# Redesigning a minibinder against a Streptomyces monooxygenase family protein

The target is an antibiotic biosynthesis monooxygenase family protein from Streptomyces.

Target sequence: MAVFTTVRTEDQSGYSETNARMEDLVKGVPGYLGMDHAQTPGGLGITVGYFRDADALTRWRTDAEHRAAQQRGRDEWYQSYTLHVAKVERRSGFTREFAKADVPESPAVD

Starting minibinder: SNNISLAELTEKLLALLEQLRGRDLSKAEFKREFRRYFRENGIELPEGFVEQLSDVFFRAYERFYKNQ

This is the structural model for those sequences.
Amino acid sequence: MAVFTTVRTEDQSGYSETNARMEDLVKGVPGYLGMDHAQTPGGLGITVGYFRDADALTRWRTDAEHRAAQQRGRDEWYQSYTLHVAKVERRSGFTREFAKADVPESPAVD
Amino acid sequence: SNNISLAELTEKLLALLEQLRGRDLSKAEFKREFRRYFRENGIELPEGFVEQLSDVFFRAYERFYKNQ
């Protein structure tokens, strides 16, 4: 799970069109699971993106169109932002009644 | 006005999801706990944003925390 928090600038020209493109583009990323948003008129925003694993998130973060949109955001739309990657660990367990061989899958993502 | 950094807000919201992990909360119960958590931590944000955040984080809770 990736949590992207923002303070937006006064000039949001072109944001809606670019965001709509990014939402369409991310749906084609293998391992993308969904995205939710909250925002205020005062420019605070939070986006929660869900990805199956670190590789899926990396595919999205390295997409050339997405990187271009992020650079435009740094130049025009965001006063500041943070990105947090929360590991939503898929837990597997095994007891003495079943042989234990489990290694947790943990995406290491920034 | 905001009395919390974006990083602190995110960290506290993720901590709340961990605190509620495995509990069987309805949407209404979760949103009540969510707002209680804001009061207890002194988080002051616009009401419309708090409402939207509670919806967003309930979906994350339901998907990844409620039955985990």
């Amino acid at each position: 799970m990736a949590v992207f928090t923002t303070v937006r600038t006064e000039d949001q020209s072109g944001y809606s069109e670019t965001n709509a493109r990014m939402e369409d583009l991310v749906k084609g990323v293998p391992g993308y699971l969904g995205m939710d948003h909250a925002q205020t008129p005062g420019g605070l925003g939070i986006t929660v993106g869900y990805f199956r694993d670190a590789d899926a998130l990396t595919r999205w973060r390295t997409d050339a169109e997405h990187r271009a949109a992020q650079q435009r955001g740094r130049d025009e739309w965001y006063q500041s932002y943070t990105l947090h990657v929360a590991k939503v660990e898929r837990r597997s367990g095994f007891t003495r009644e079943f042989a234990k061989a489990d290694v947790p899958e943990s995406p290491a993502v920034d | 006005s905001n009395n919390i950094s974006l990083a602190e807000l995110t960290e506290k919201l993720l901590a709340l999801l961990e605190q509620l992990r495995g509990r069987d909360l309805s949407k209404a119960e979760f949103k009540r706990e969510f707002r209680r958590y804001f009061r207890e931590n002194g988080i002051e944000l616009p009401e419309g944003f708090v409402e939207q955040l509670s919806d967003v984080f309930f979906r994350a809770y339901e998907r990844f925390y409620k039955n985990q």

All structures and binding effects here are predicted by a computer model rather than measured.

## The middle of helix 3

The first design changes the binder's L to F at position 53 and R to I at position 59. L53 lies against the target's A38 and I46, while R59 forms a salt bridge with the target's D36. Predicted affinity falls sharply relative to the starting binder, which remains the parent. The model cannot place the variant reliably. The ring may crowd its site and isoleucine cannot pair with a charge, but the two effects are not separated.

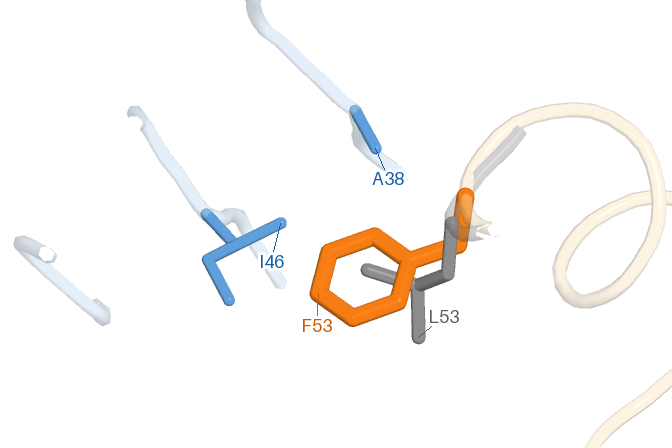
L to F at position 53 near target A38 and I46, with the variant laid onto the parent's pose (old side chain gray, new orange, target residues blue). Dashes in these pictures mark polar contacts in a single prediction; some don't hold up in repeat predictions, and the text doesn't count them.

Next comes Q to V at position 52, where glutamine touches the target's A38 and hydrogen bonds to the backbone of Q39. With this change, the modelled interaction weakens. No dependable pose emerges, plausibly because valine's side chain cannot make that bond.

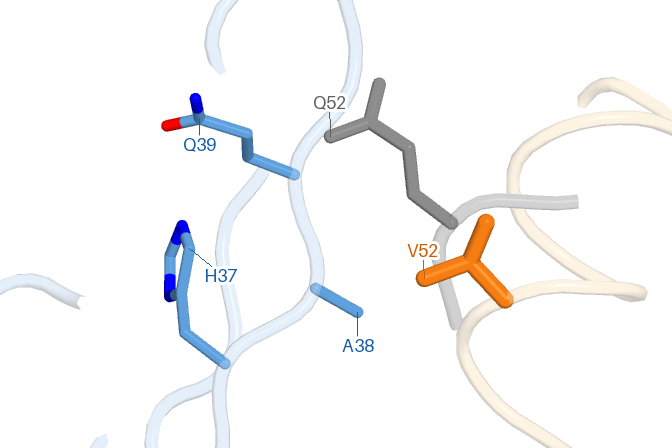
Q to V at position 52, with target H37, A38 and Q39.

## Helix 1 and the target's strands

In helix 1, L to F at position 14 replaces a leucine resting on the target's A86. The variant's predicted grip loosens. Its placement is uncertain, and the rigid ring may be too bulky here.

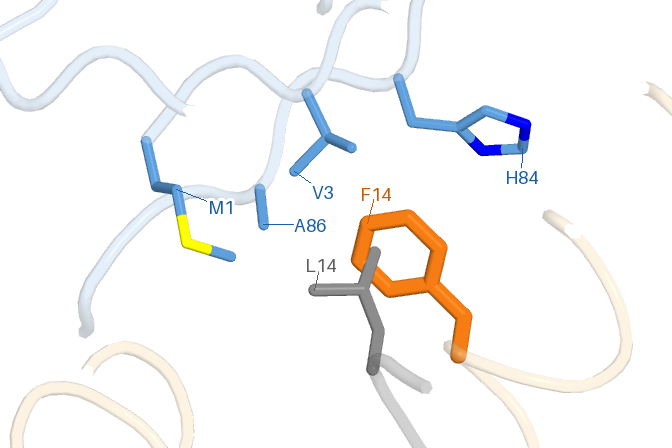
L to F at position 14, with target M1, V3, H84 and A86.

Another design changes L to P at position 6, where leucine touches the target's T5, T6 and V7. Predicted affinity rises, and this design becomes the parent. Proline keeps T5 and V7 and trades T6 for L44. The binder's L9 now reaches I46, its T10 hydrogen bonds to T5, and its L14 meets H84, although its F49 leaves G45 and I46. Proline suits the first turn of a helix and may help seat this one against the strands.

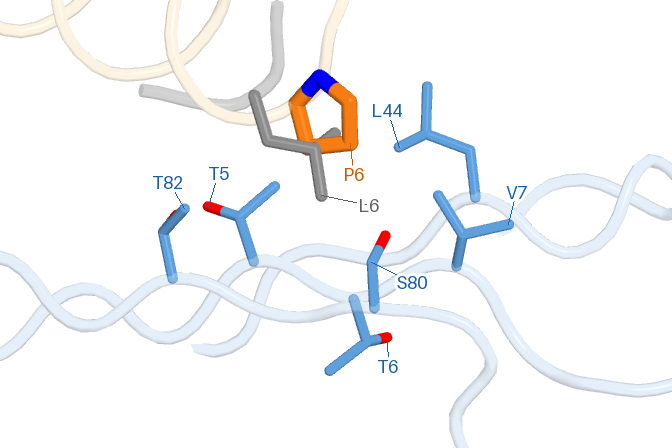
L to P at position 6, with target T5, T6, V7 and L44.

Opposite the neighbouring strands, F to Y at position 57 alters a helix 3 ring that sits on the target's I46 and V48. The computed interaction weakens greatly, leaving no reliable pose. The added hydroxyl probably finds neither room nor a partner among these nonpolar side chains.

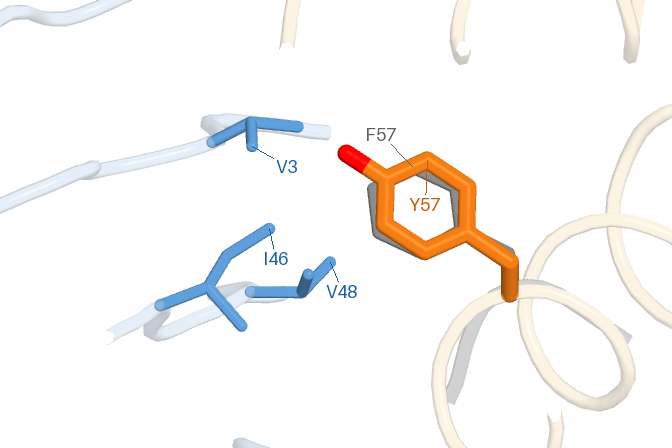
F to Y at position 57, with target V3, I46 and V48.

Back in helix 1, L to A at position 14 shortens the side chain that now touches the target's H84. The predicted grip loosens markedly, and the binder's position becomes uncertain. Since phenylalanine also fares worse, this site seems to need something of leucine's size and shape.

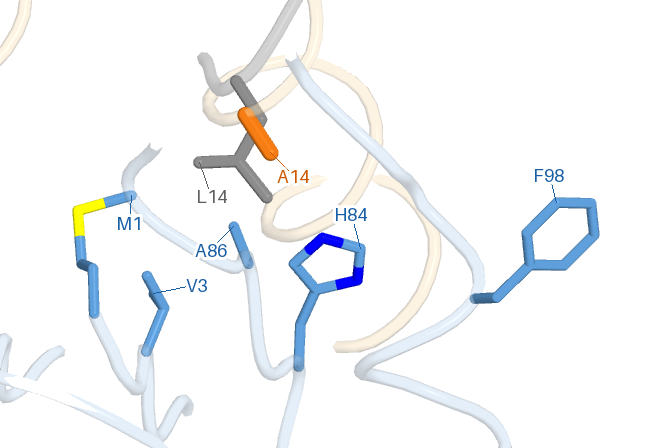
L to A at position 14, with target V3, H84 and A86.

## The C-terminal end of helix 3

The next design pairs R to I at position 63 with F to Y at position 64. Both old residues touch the target's Y50, and F64 also touches V88. Predicted affinity rises, making this the parent. I63 stays on Y50, while Y64 keeps the ring's contacts, adds M1 and hydrogen bonds to the target's F51 backbone. The target's Y50 exchanges its contacts with the binder's A60 for a bond to the V56 backbone and packing with R59. The tyrosine's new bond is a plausible contributor, though this design cannot divide the credit.

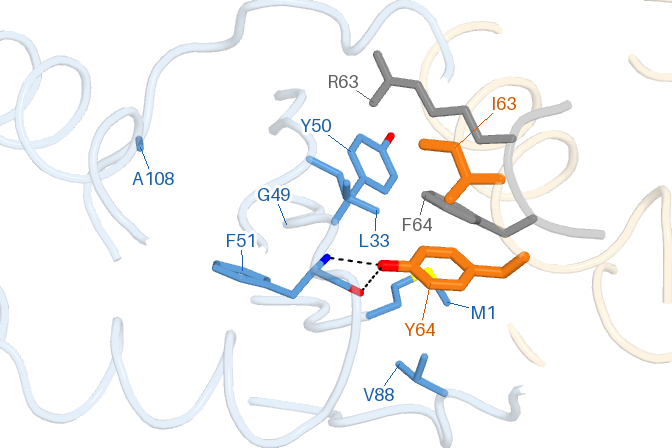
F to Y at position 64 and R to I at position 63, with target M1, Y50, F51 and V88.

Then I to R at position 63 is combined with N to G at position 67. I63 touches the target's Y50, whereas N67 lies in the tail with no lasting contact. The modelled interaction weakens. Arginine still meets Y50, but the binder's R59 no longer does. Either that rearrangement or glycine's flexibility could be responsible.

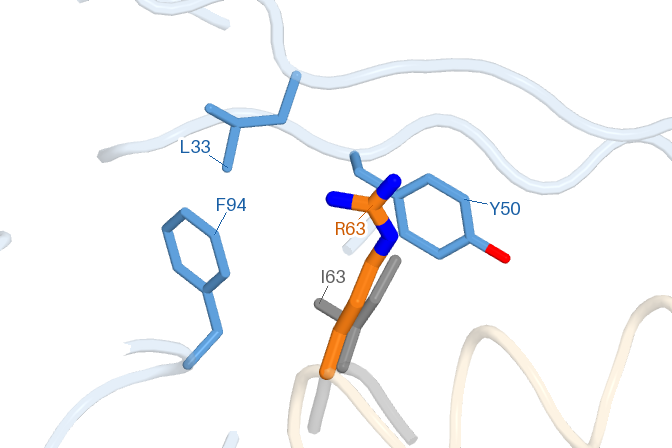
I to R at position 63, with target L33, Y50 and F94.

On its own, Y to F at position 64 removes the hydroxyl from a residue that touches the target's M1, Y50 and V88 and bonds to F51. The predicted grip loosens. Phenylalanine keeps the packing but loses the hydrogen bond, suggesting that the hydroxyl helps here, where it has a backbone partner.

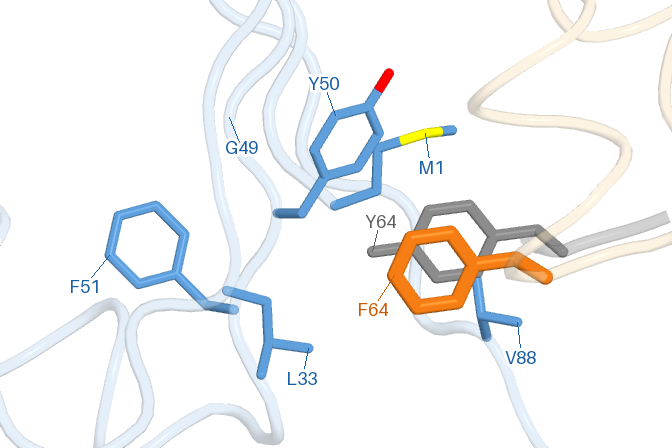
Y to F at position 64, with target M1, Y50, F51 and V88.

## Across the face of helices 1 and 3

One design combines P to M at position 6 with Q to S at position 52. In this parent, P6 touches the target's L44, and Q52 touches A38 and bonds to Q39. Predicted affinity falls steeply. Methionine touches T5 and L44, but the binder's L9, T10 and L14 lose the contacts that arrived with proline. Serine keeps A38 yet seems too short to bond to Q39. Both changes may contribute.

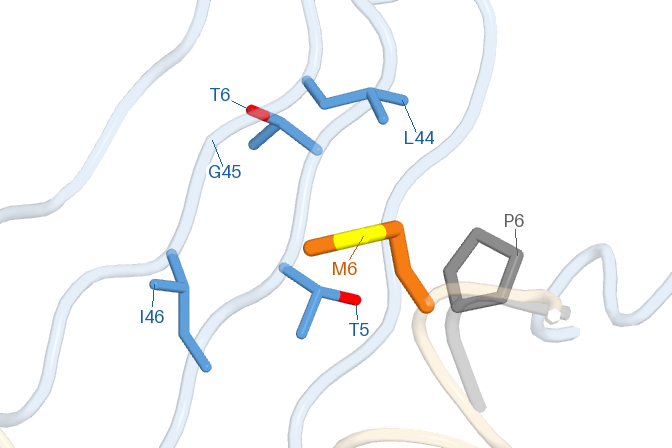
P to M at position 6, with the parent laid onto the new pose beside target T5, L44 and I46.

Changing L to G at position 53 removes the side chain lying on the target's A38 and I46. The computed interaction weakens greatly, and the model settles on no clear pose. Glycine probably leaves a cavity and destabilizes helix 3.

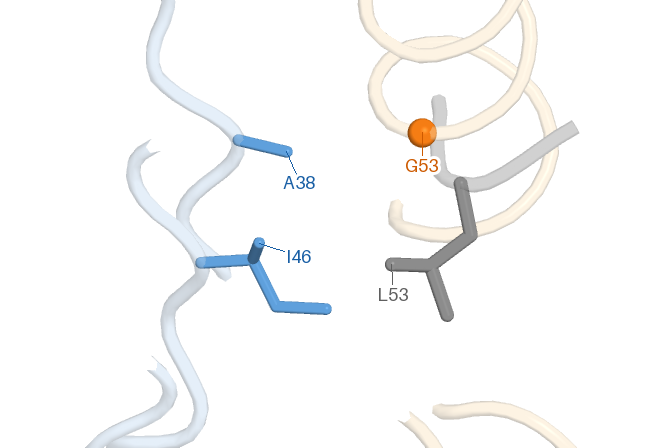
L to G at position 53, with target A38 and I46.

In helix 1, L to V at position 13 alters a residue that only grazes the target's I46. The predicted grip loosens. Valine makes no lasting contact, though the binder's P6 gains T5 and its F57 gains V3. So faint a lost contact explains little, and leucine may mainly support the binder's fold.

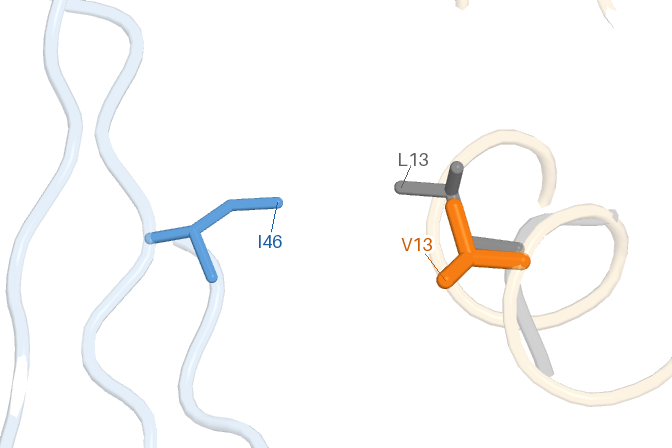
L to V at position 13, with target I46.

The same L to V at position 13 is then joined by Y to M at position 65, where tyrosine rests on the target's M1. Predicted affinity falls sharply. Neither new residue holds a target contact. The drop exceeds that from valine alone, suggesting that the Y65 ring matters, perhaps by covering M1.

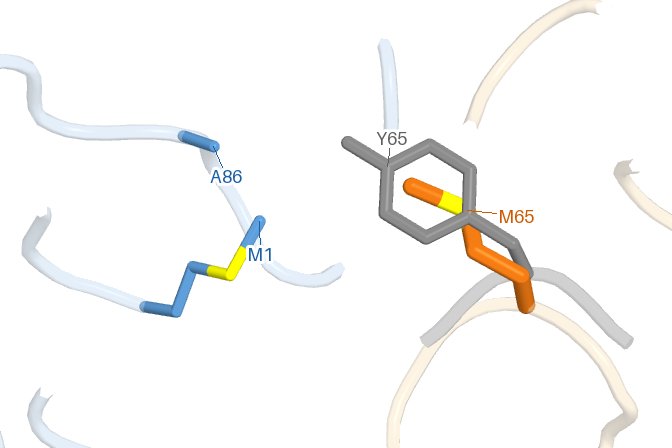
Y to M at position 65, with target M1 and A86.

A further design tries L to M at position 13, again replacing the leucine at the edge of the target's I46. The modelled interaction weakens. Methionine also lacks a lasting contact. With both a shorter and a longer replacement faring worse, leucine's particular shape appears to matter.

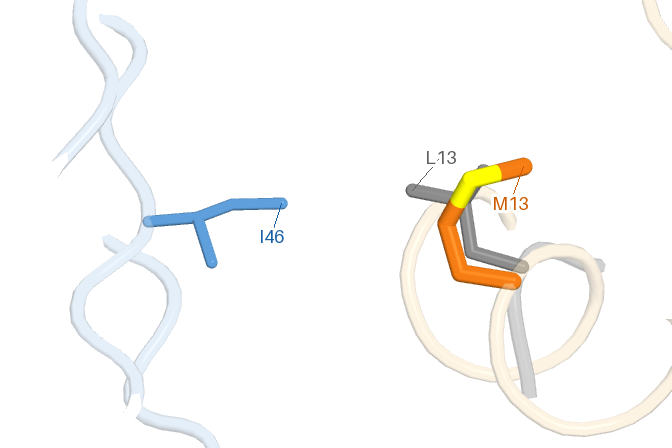
L to M at position 13, with target I46.

Next, E to N at position 11 accompanies Y to I at position 64. E11 skims the target's H84, while Y64 packs around Y50 and bonds to F51. The predicted grip loosens. Asparagine gains a hydrogen bond to H84. Isoleucine retains M1, Y50 and V88 but loses the F51 bond, and the target's Y50 switches its bond from the binder's V56 backbone to A60. This fits the earlier phenylalanine result, though asparagine's own effect is unknown.

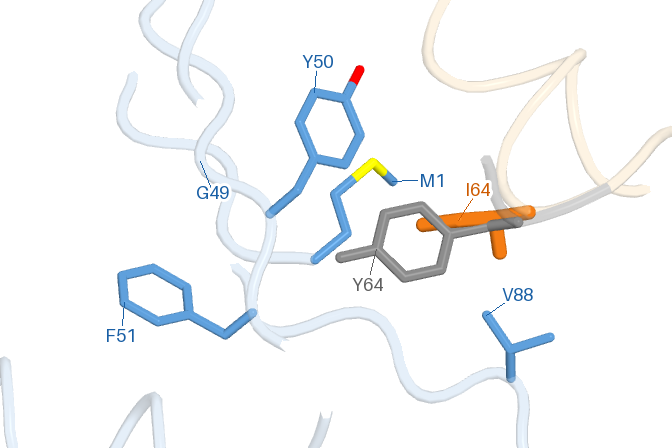
Y to I at position 64, with target M1, Y50, F51 and V88.

In helix 3, V to T at position 56 comes with R to K at position 59. V56 touches the target's D36, H37 and V48, and R59 pairs with D36 and lies against Y50. Predicted affinity falls steeply. Threonine loses only H37 and lysine keeps the salt bridge, so the contacts hardly explain the size of the drop. A hydroxyl near V48 may be costly, or lysine may pair less well than arginine.

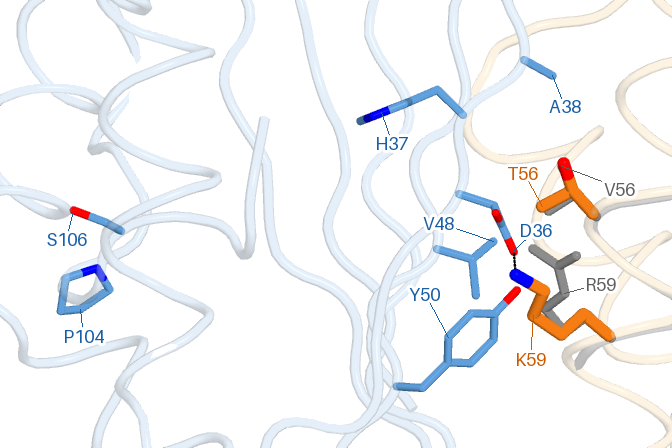
V to T at position 56 and R to K at position 59, with target D36, H37, V48 and Y50.

Changing L to Q at position 9 replaces a leucine lying on the target's I46. The computed interaction weakens. Glutamine only brushes L44, and the binder's F57 loses I46 and V48, although its A7 and E11 gain contacts. A polar amide probably disrupts this hydrophobic cluster.

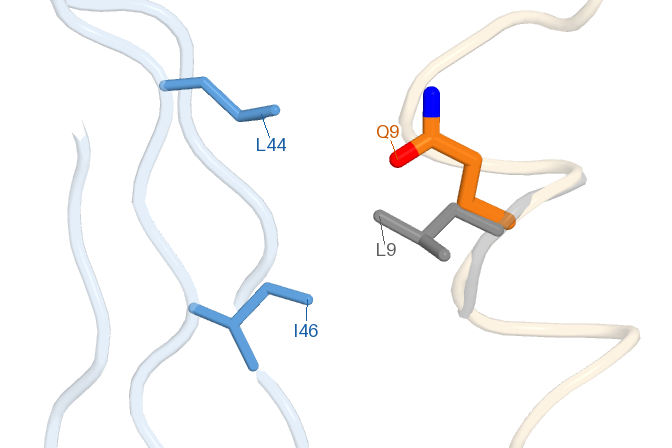
L to Q at position 9, with target L44 and I46.

## Helix 2 and the adjoining loop

This design changes the binder's F to L at position 38 and E to Q at position 44, neither of which holds a target contact. The predicted grip tightens, and both changes are kept. The new residues also stay off the target, but the binder's P6 gains V7, its A7 gains T82 and its E11 hydrogen bonds to H84, while its F57 leaves I46. An indirect shift in the helices is possible, though the contacts do not establish a cause.

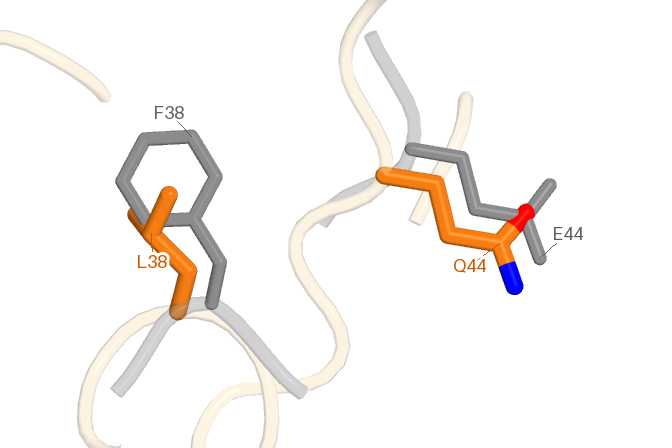
F to L at position 38 and E to Q at position 44, with no target residue close enough to draw.

## The interface as a whole

That design is the best overall, with a confidently modelled interface and much stronger predicted binding than the start. It carries P6, L38, Q44, I63 and Y64.

Final minibinder: SNNISPAELTEKLLALLEQLRGRDLSKAEFKREFRRYLRENGIQLPEGFVEQLSDVFFRAYEIYYKNQ

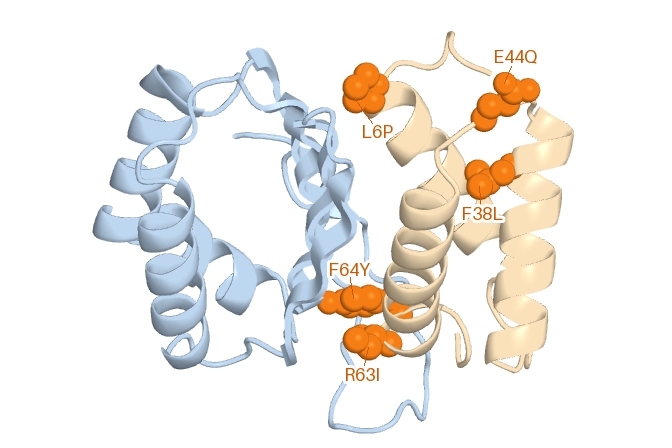
The final complex, with the target pale blue, the binder pale orange and the side chains that differ from the start as orange spheres.

The predictions favor two helices covering the target's strands with closely fitted nonpolar side chains. In helix 1, they favor proline at position 6 and leucine at positions 9, 13 and 14. In helix 3, they retain F49 and L53 over the target's A38 and I46, and V56 and F57 by its V48. The binder's I63, Y64 and Y65 cover the patch around the target's Y50 and M1.

Polar groups are favored where they have a partner: the binder's Q52 with the target's Q39 backbone, R59 with D36, T10 with T5, and the Y64 hydroxyl with the F51 backbone. Support for R59, V56, I63, L38 and Q44 comes only from paired changes.

The predictions argue against adding polar groups at positions 9 and 57, stripping the side chain at 14 or 53, resizing the leucines at 13 and 14, and giving up the hydrogen bonds at 52 and 64.